Biochemist: Which surface of this Streptomyces VOC family protein does the antibody Fv cover?

The target is: MTLLKTYARLWADDLDQALPLLEELTGEQPHLRMAFQEIALAAVGDFLVIAGPAEERARYSHASATVVVDDLEALHATLKSAGATITTPATGGPTGRFLYARHPGGAEIEYVEWTPDLVRRIIGP

The starting binder is: VH: QITLKESGPTLVKPTQTLTLTCTFSGFSLSDSDIRGSWIRQPPGKALEWLASITSSDRKSNNPSLKSRLTVTKDTSKNQVVLTMTNMDPVDTATYYCAREKHHLGYPWVIDVWGQGTLVTVSS VL: DIQMTQSPSSLSTSVGDRVTITCRASQGIMTFLAWYQQKPGKAPKLLIYAASNLQSGVASRFSGSGSGTDFTFTISSLQPEDVATYFCQQTLSKSYTFGQGTKLEIK

Backbone model:
């Protein structure tokens, strides 16, 4: 089980207002961008920007990071043996299967196993 | 037990305003992970979403009907109310209220429907 | 609006058969698709959300798959109580749209 990518989460009203500084700081353009209902998100460098109306984006503020893994089941077993609490059980999402877990110290993180195509496109072979 | 019950007139004349009430039981409209919605189905046609309202009164209306639709709620009565102006025979349909629940990763999903009420618009 | 086209419009098959219903979106919706069952005279019931996630309390013979524009709903072994109309809904846009439905009957 390998951690493939770690994103620091940022929250904004609007992606177009948040992205220019991040693109300048990282020297990159977003490598992932999507919108669903009232939420838009973009990944650039090691940042994941979650944008939308304050009430809607606040639902995601309980977790500080999104971590991409190559094996969500193995990760789940490691989290349980370490005393973490699964706060959102493994579920299918638009980029692959994901869960949320609260670590023993209180930090909450989204763990996601991306689809093979997304891993090849963003991480590489 | 979760139930959603539509109530209101079953016959409306053209140009009149339709008011439908949905009464929810078994959960609270004050829950921020819940919103109320209205969907209709004309006879022999696909379902059509009309409007949704959150616990904080944030509203979304179907753009094709936006000027005709008002959705409100009364949290103390656990009710959501749809008002639709200038009714026409083409608005004859079964009207459903529904509950949406918020999920991380794929936000709002309709998870419970009412039984529906047929509203006929004719002179 | 994102248009949803279901196929077939009706289907008649035997108890124990595998049933497949498809739903096509007019543009990419990733995995933001739900499947509903509506039995005659009853309220619609959510079976599957986010294309493949089985709603709590729903029998394991029901499943969904797909992403992008093409989605499939499957009943692995048809039971008599599965006689219903099935319809899909895209949930990508806040302006929801629905497929026309597939009426499922037993021979």
């Amino acid at each position: 089980m390998t951690l493939l990518k770690t994103y620091a989460r940022l929250w904004a009203d609007d992606l177009d207002q948040a992205l220019p500084l991040l693109e300048e700081l990282t020297g990159e353009q977003p490598h992932l961008r999507m919108a669903f209902q009232e939420i838009a998100l973009a990944a650039v460098g090691d940042f994941l920007v979650i944008a939308g109306p304050a009430e809607e984006r606040a639902r995601y503020s309980h977790a500080s990071a999104t971590v991409v893994v190559d094996d969500l089941e193995a990760l789940h077993a490691t989290l349980k043996s370490a005393g973490a609490t699964i706060t959102t059980p493994a579920t299918g999402g638009p980029t692959g299967r994901f869960l949320y877990a609260r670590h023993p110290g209180g930090a909450e993180i989204e763990y996601v196993e991306w689809t093979p195509d997304l891993v090849r496109r963003i991480i590489g072979p | 037990q979760i139930t959603l019950k539509e109530s209101g007139p079953t016959l409306v004349k053209p140009t009149q305003t339709l008011t439908l009430t949905c009464t929810f039981s078994g959960f609270s409209l004050s829950d921020s992970d819940i919103r109320g919605s209205w969907i209709r189905q004309p006879p022999g046609k696909a379902l059509e979403w009309l409007a949704s309202i959150t616990s904080s009164d944030r509203k979304s209306n179907n753009p094709s009907l936006k000027s005709r639709l008002t959705v409100t709620k009364d949290t103390s009565k656990n009710q959501v109310v749809l008002t639709m102006t200038n009714m026409d025979p083409v608005d004859t349909a079964t009207y459903y209220c529904a509950r949406e629940k918020h999920h991380l990763g794929y936000p709002w999903v309709i998870d419970v429907w009412g039984q529906g009420t047929l509203v006929t618009v004719s002179s | 609006d994102i248009q949803m086209t279901q196929s077939p419009s009706s289907l008649s098959t035997s108890v124990g058969d595998r049933v497949t219903i498809t739903c096509r979106a007019s543009q990419g919706i990733m995995t933001f698709l739900a499947w509903y069952q509506q039995k005659p005279g009853k309220a619609p019931k959510l079976l599957i959300y986010a294309a493949s996630n089985l709603q709590s309390g729903v029998a394991s013979r029901f499943s969904g798959s797909g992403s992008g524009t093409d989605f499939t709903f499957t009943i692995s072994s048809l039971q008599p109580e599965d006689v219903a109309t099935y319809f899909c809904q895209q949930t990508l846009s806040k302006s929801y749209t629905f497929g026309q439905g597939t009426k499922l009957e037993i021979k």

Structural biologist: VH meets a charged, helical patch around target Glu55, Glu56 and Arg59. VL and CDR-H3 cover the neighbouring strands and loops around target Phe36, Gln37 and Pro94. Numbering runs sequentially along each chain. All structures and binding changes here are computed predictions, not measurements.

Biochemist: How would binding shift with VH His103Val and VL Lys94Glu?

Structural biologist: It is predicted to weaken sharply. VH His103 grazes target Tyr60 and VL Lys94 rests against Glu38, but neither replacement holds a steady contact. The pose shifts, and VH Leu104 leaves target His62. Repulsion from Glu38 may contribute, though the mutations aren't separated. The starting design remains the current lead.

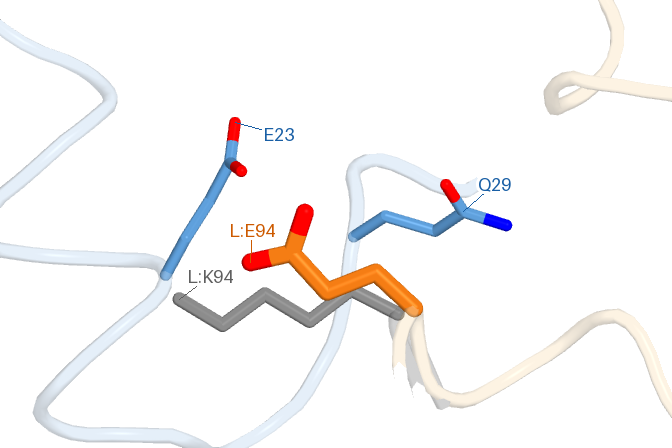
VL Lys94Glu with target Glu23 and Gln29, the old binder overlaid on the new pose (old side chain gray, new orange, target blue). Dashes in these pictures mark polar contacts in a single prediction; only those that persist from model to model count as bonds in the text.

Biochemist: What would you expect from VH Ser56Asn and Arg58Trp?

Structural biologist: Expect roughly unchanged binding, so neither is kept. VH 56 loses its hydrogen bond to target Glu55. VH 58 trades salt bridges with target Glu38, Glu55 and Glu56 for packing against Pro53 and Glu55, while VH His102 reaches target Tyr60. The new packing may offset the lost polar contacts.

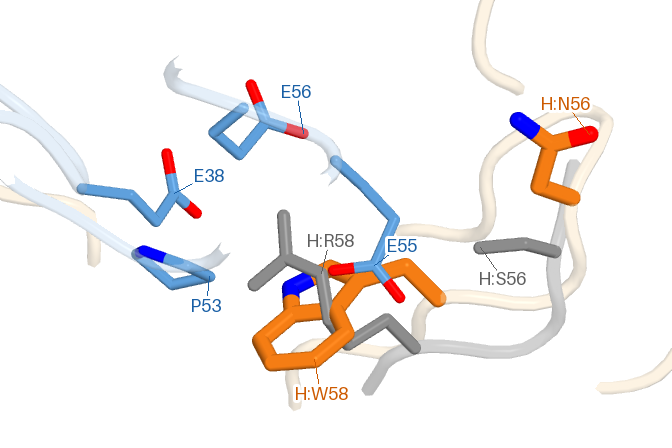
VH Arg58Trp and Ser56Asn with target Glu38, Pro53, Glu55 and Glu56.

Biochemist: Is VL Thr91Asn affinity-enhancing, affinity-reducing or neutral?

Structural biologist: Affinity-enhancing, by prediction, and this variant becomes the current lead. Both residues hydrogen-bond to target Gln37 through their backbone. VL Thr31 gains a hydrogen bond to the target's Gly93 backbone, so the benefit may be indirect.

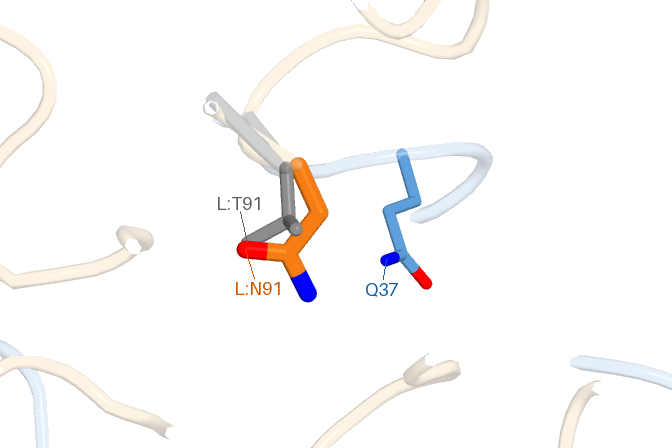
VL Thr91Asn with target Gln37.

Biochemist: How would binding respond to VH Arg35Lys?

Structural biologist: In the model it hardly shifts, so arginine stays. In the current lead it forms salt bridges with target Glu38 and Glu56, whereas lysine finds no stable partner. VL Lys94 leaves target Gln37 and pairs with Glu38, perhaps compensating.

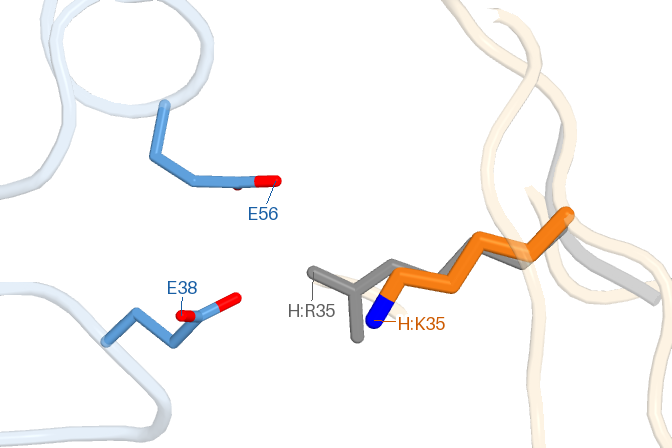
VH Arg35Lys with target Glu38 and Glu56.

Biochemist: What should I expect from VH Gly105Glu?

Structural biologist: Expect much weaker binding. Glycine only brushes target Phe98; glutamate packs against it but brings negative charge close to target Glu110. Although VH Leu104 gains contacts, VL Thr31 and Asn53 lose hydrogen bonds to the target backbone. Charge repulsion, or the loss of glycine's flexibility, plausibly outweighs the packing.

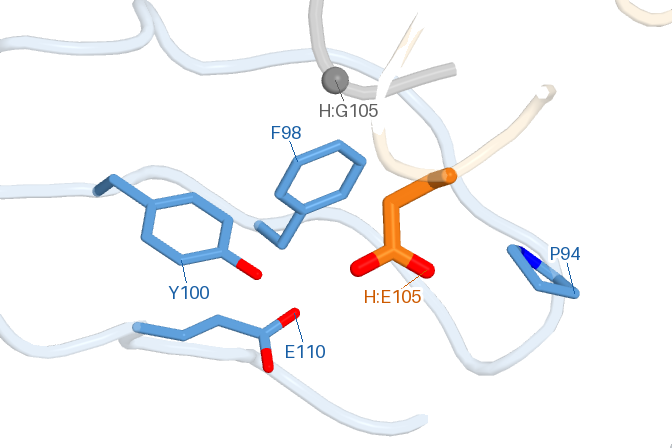
VH Gly105Glu with target Phe98 and Glu110, the old binder overlaid on the new pose.

Biochemist: How would you classify VH Trp108Pro with VL Asn91Arg?

Structural biologist: Strongly affinity-reducing, as modelled. The tryptophan lies against target Gln37, Glu56 and Arg59, hydrogen-bonding to Glu56 and, through its backbone, to Gln37. Proline, small and lacking a backbone NH, keeps only the Gln37 packing. VL Arg91 retains its backbone bond to Gln37, so I suspect the tryptophan loss, though arginine may contribute.

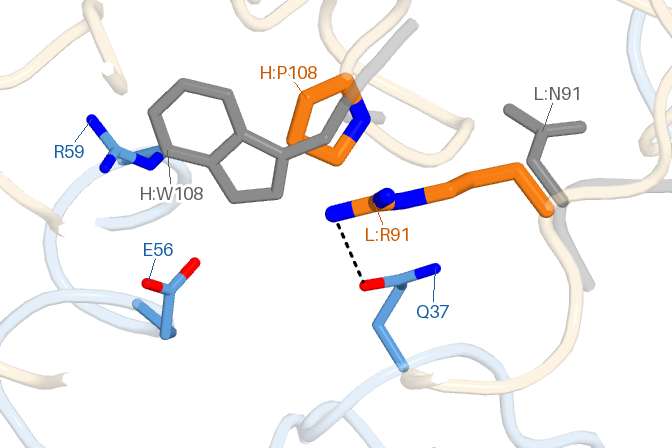
VH Trp108Pro and VL Asn91Arg with target Gln37, Glu56 and Arg59.

Biochemist: How would binding change with VL Phe32Trp and Leu92Tyr?

Structural biologist: It is predicted to fall steeply. VL 32 still meets target Phe36 and Pro94. VL 92 keeps Phe36 and Gln37, adding packing and a hydrogen bond at target Ala35. VL Thr31 loses its bond to target Gly93, but the contacts don't really explain so large a drop.

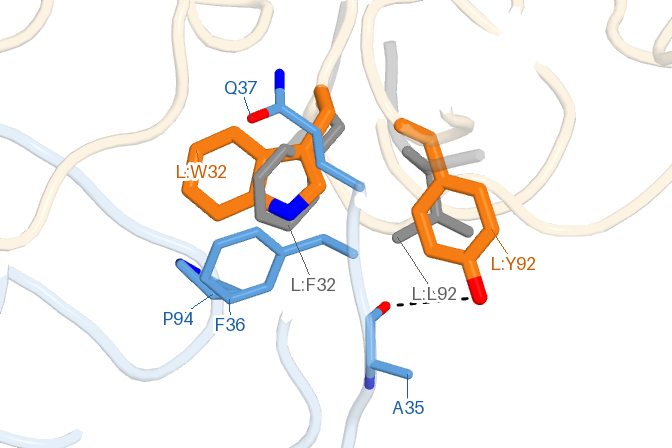
VL Leu92Tyr and Phe32Trp with target Ala35, Phe36, Gln37 and Pro94.

Biochemist: What would you expect of VH Gly105Asp with VL Phe32Asn?

Structural biologist: Expect far weaker binding, in a different pose. VL 32 abandons target Phe36 and Pro94 and merely skims His31. VH 105 moves from target Phe98 to Leu32, Arg33 and Met34, with a salt bridge to Arg121. These contacts apparently cannot replace the original arrangement.

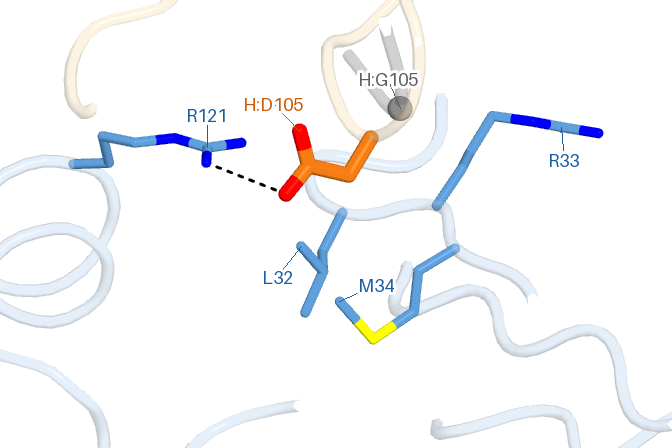
VH Gly105Asp with target Leu32, Arg33, Met34 and Arg121, the old binder overlaid on the new pose.

Biochemist: Which category fits VH Pro107Leu with VL Ser93Thr?

Structural biologist: Predicted affinity-enhancing, and both join VL Asn91 in the current lead. Proline sits against target Phe36 and Gln37, whereas leucine only grazes Gln37, and VL 93 loses its own faint Gln37 contact. Nearby, VH Leu104 gains packing with target Thr91, and VH Tyr106 reaches Phe36 and hydrogen-bonds to the Gly92 backbone. CDR-H3 may settle better, outweighing hydrogen bonds lost by VL Thr31 and Asn53, but neither mutation can be credited alone.

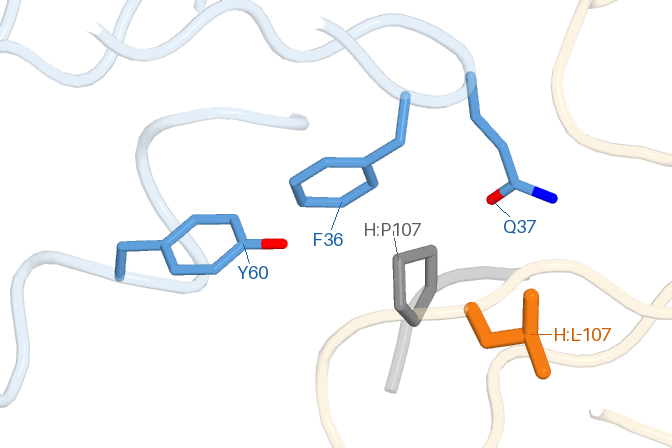
VH Pro107Leu with target Phe36, Gln37 and Tyr60.

Biochemist: How would VH Ser32Gly and VL Asn91Tyr shift binding?

Structural biologist: The computed binding weakens greatly. VH 32 keeps its backbone hydrogen bond to target Arg59, as VL 91 does to Gln37, so the contacts offer no explanation. A looser loop with glycine, or crowding by tyrosine, is conceivable.

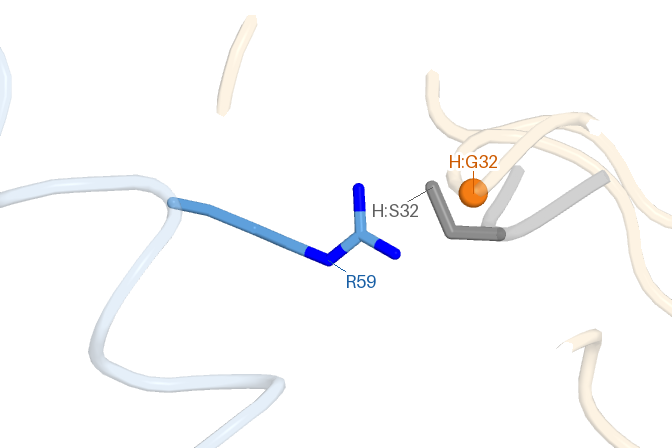
VH Ser32Gly with target Arg59.

Biochemist: What do you expect with VH Ser56Val and VL Leu92Val?

Structural biologist: Expect similar binding, so the current lead stands. VH 56 swaps its hydrogen bond to target Glu55 for packing, and VH Arg58 loses its bridge to Glu56. VL 92 gives up target Phe36 but keeps its backbone bond with Gln37, which may be the more important contact.

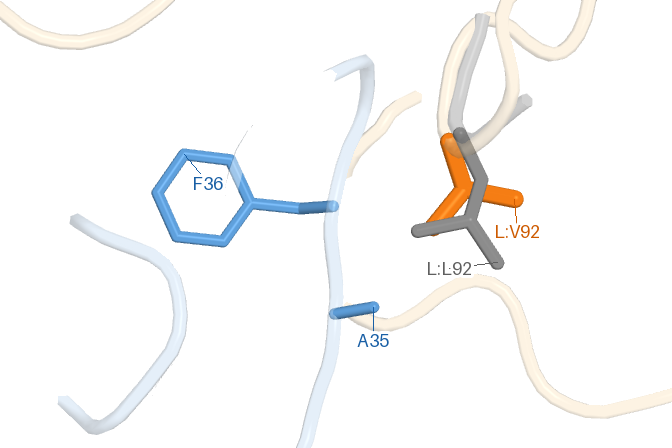
VL Leu92Val with target Ala35 and Phe36.

Biochemist: How do you classify VH Ser56Val paired with VH His102Phe?

Structural biologist: Neutral in the prediction, and not carried forward. Valine again replaces the hydrogen bond to target Glu55 with packing. Phenylalanine lies against target Arg59 as histidine does, suggesting that either flat ring suits that arginine.

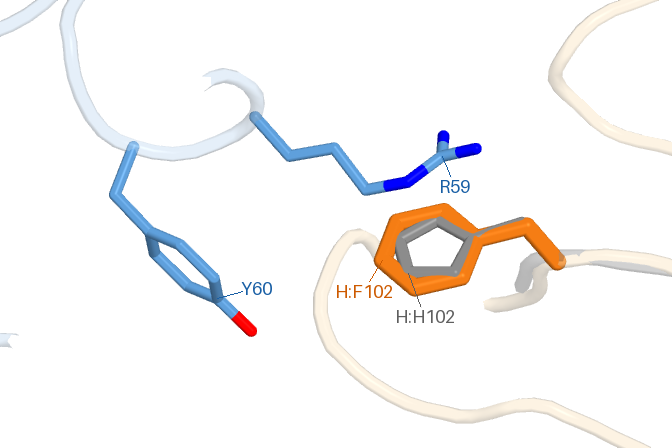
VH His102Phe with target Arg59 and Tyr60.

Biochemist: What happens to binding with VH Thr54Trp and His102Asp?

Structural biologist: It is predicted to weaken. Threonine scarcely reaches target Glu55, while tryptophan contacts Glu38 and hydrogen-bonds to Glu56. Aspartate replaces ring packing against target Arg59 with a salt bridge. However, VH Ser32 and Asp33 lose their bonds to Arg59, and VH Arg35 its bridge to Glu38. The newcomers seem to compete for partners already engaged.

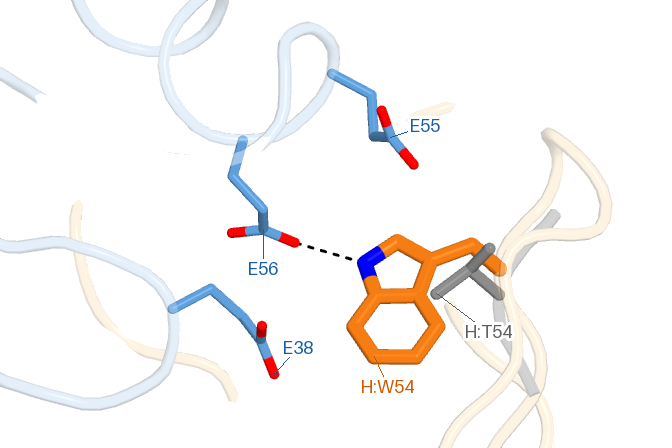
VH Thr54Trp with target Glu38, Glu55 and Glu56.

Biochemist: What would you expect from VH Tyr106Phe and VL Met30Leu?

Structural biologist: Expect little change, leaving the current lead in place. Phenylalanine loses the hydrogen bond to target Gly92 but still covers Phe36, Gly92, Gly93, Pro94 and Phe98, so the ring probably matters more than the hydroxyl. VL 30 keeps target Pro94 and releases Met34.

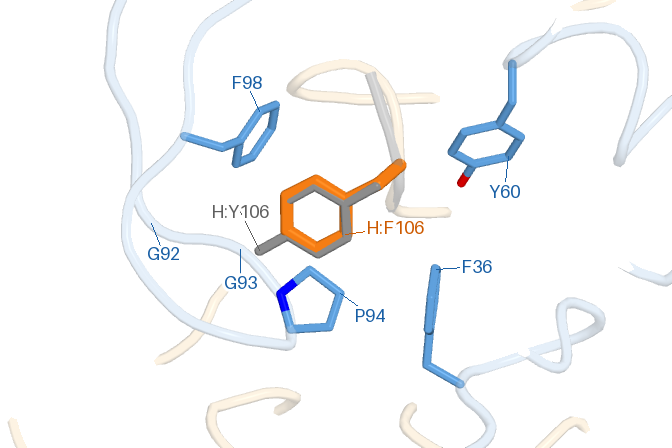
VH Tyr106Phe with target Phe36, Gly92, Pro94 and Phe98.

Biochemist: Is VH Arg58Asn with VL Phe32Met enhancing, reducing or neutral?

Structural biologist: Affinity-reducing, as computed. VH 58 exchanges its salt bridges and Pro53 packing for a hydrogen bond to target Glu55. VL 32 holds target Phe36 but loses Gln37 and Pro94. The VH Arg58Trp variant tolerates losing those bridges, so reduced packing may be the larger cost.

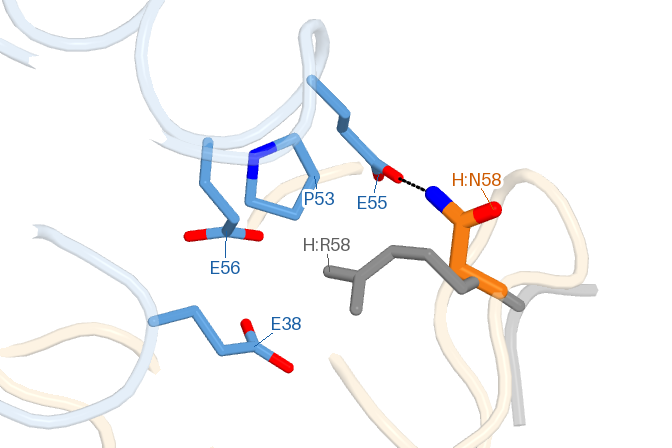
VH Arg58Asn with target Glu38, Pro53, Glu55 and Glu56.

Biochemist: How would binding shift with VH His102Lys and VL Met30Tyr?

Structural biologist: The modelled binding weakens. Lysine keeps the contact with target Arg59 but puts like charges together, and it pairs with target Glu56 while VH Arg58 loses that bridge. Tyrosine covers target Met34 and Pro94 as methionine does, making lysine the likelier, though unproven, cause.

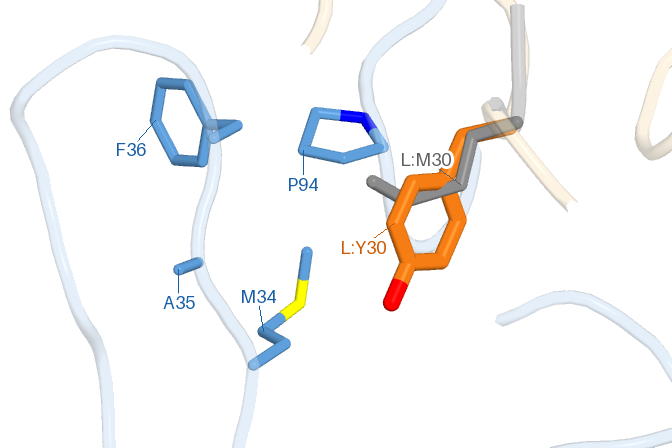
VL Met30Tyr with target Met34, Ala35, Phe36 and Pro94.

Biochemist: Which design is best overall?

Structural biologist: The one carrying VL Thr91Asn, VL Ser93Thr and VH Pro107Leu. It is predicted to bind far better than the start, with a confidently modelled interface.

Its sequence is: VH: QITLKESGPTLVKPTQTLTLTCTFSGFSLSDSDIRGSWIRQPPGKALEWLASITSSDRKSNNPSLKSRLTVTKDTSKNQVVLTMTNMDPVDTATYYCAREKHHLGYLWVIDVWGQGTLVTVSS VL: DIQMTQSPSSLSTSVGDRVTITCRASQGIMTFLAWYQQKPGKAPKLLIYAASNLQSGVASRFSGSGSGTDFTFTISSLQPEDVATYFCQQNLTKSYTFGQGTKLEIK

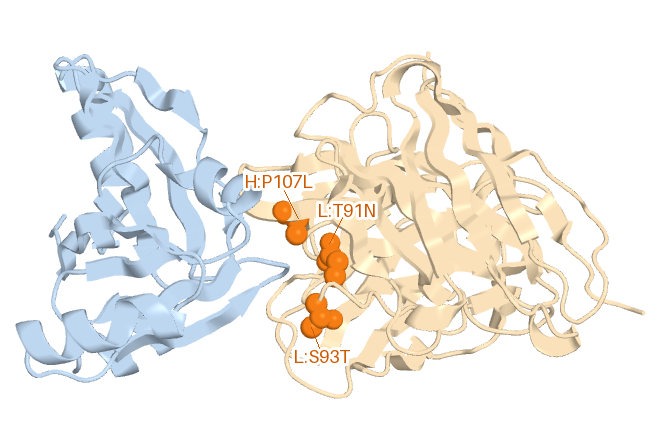
The final complex, with the target pale blue, the binder pale orange and side chains that differ from the start as orange spheres.

Biochemist: What does this target want from a binder?

Structural biologist: The predictions favor an aromatic core: VH Trp108 against target Gln37, Glu56 and Arg59, with VL Phe32 and tyrosine or phenylalanine at VH 106 over target Phe36 and Pro94. The backbones of VL 91 and 92 hold target Gln37, with asparagine preferred at VL 91, and VH Leu107 and VL Thr93 are favored as a pair.

Around that core, VH Arg35 and Arg58 meet the target's glutamates, though some substitutions are tolerated, while VH Ser32, Asp33 and a ring at VH 102 engage target Arg59. VH 56 appears permissive.

The predictions argue against acidic residues at VH 105, most directly glutamate. With less certainty, because the mutations come in pairs, they also disfavor aspartate or lysine at VH 102, glutamate at VL 94, bulky residues at VL 91, and replacing VH Trp108 or VL Phe32.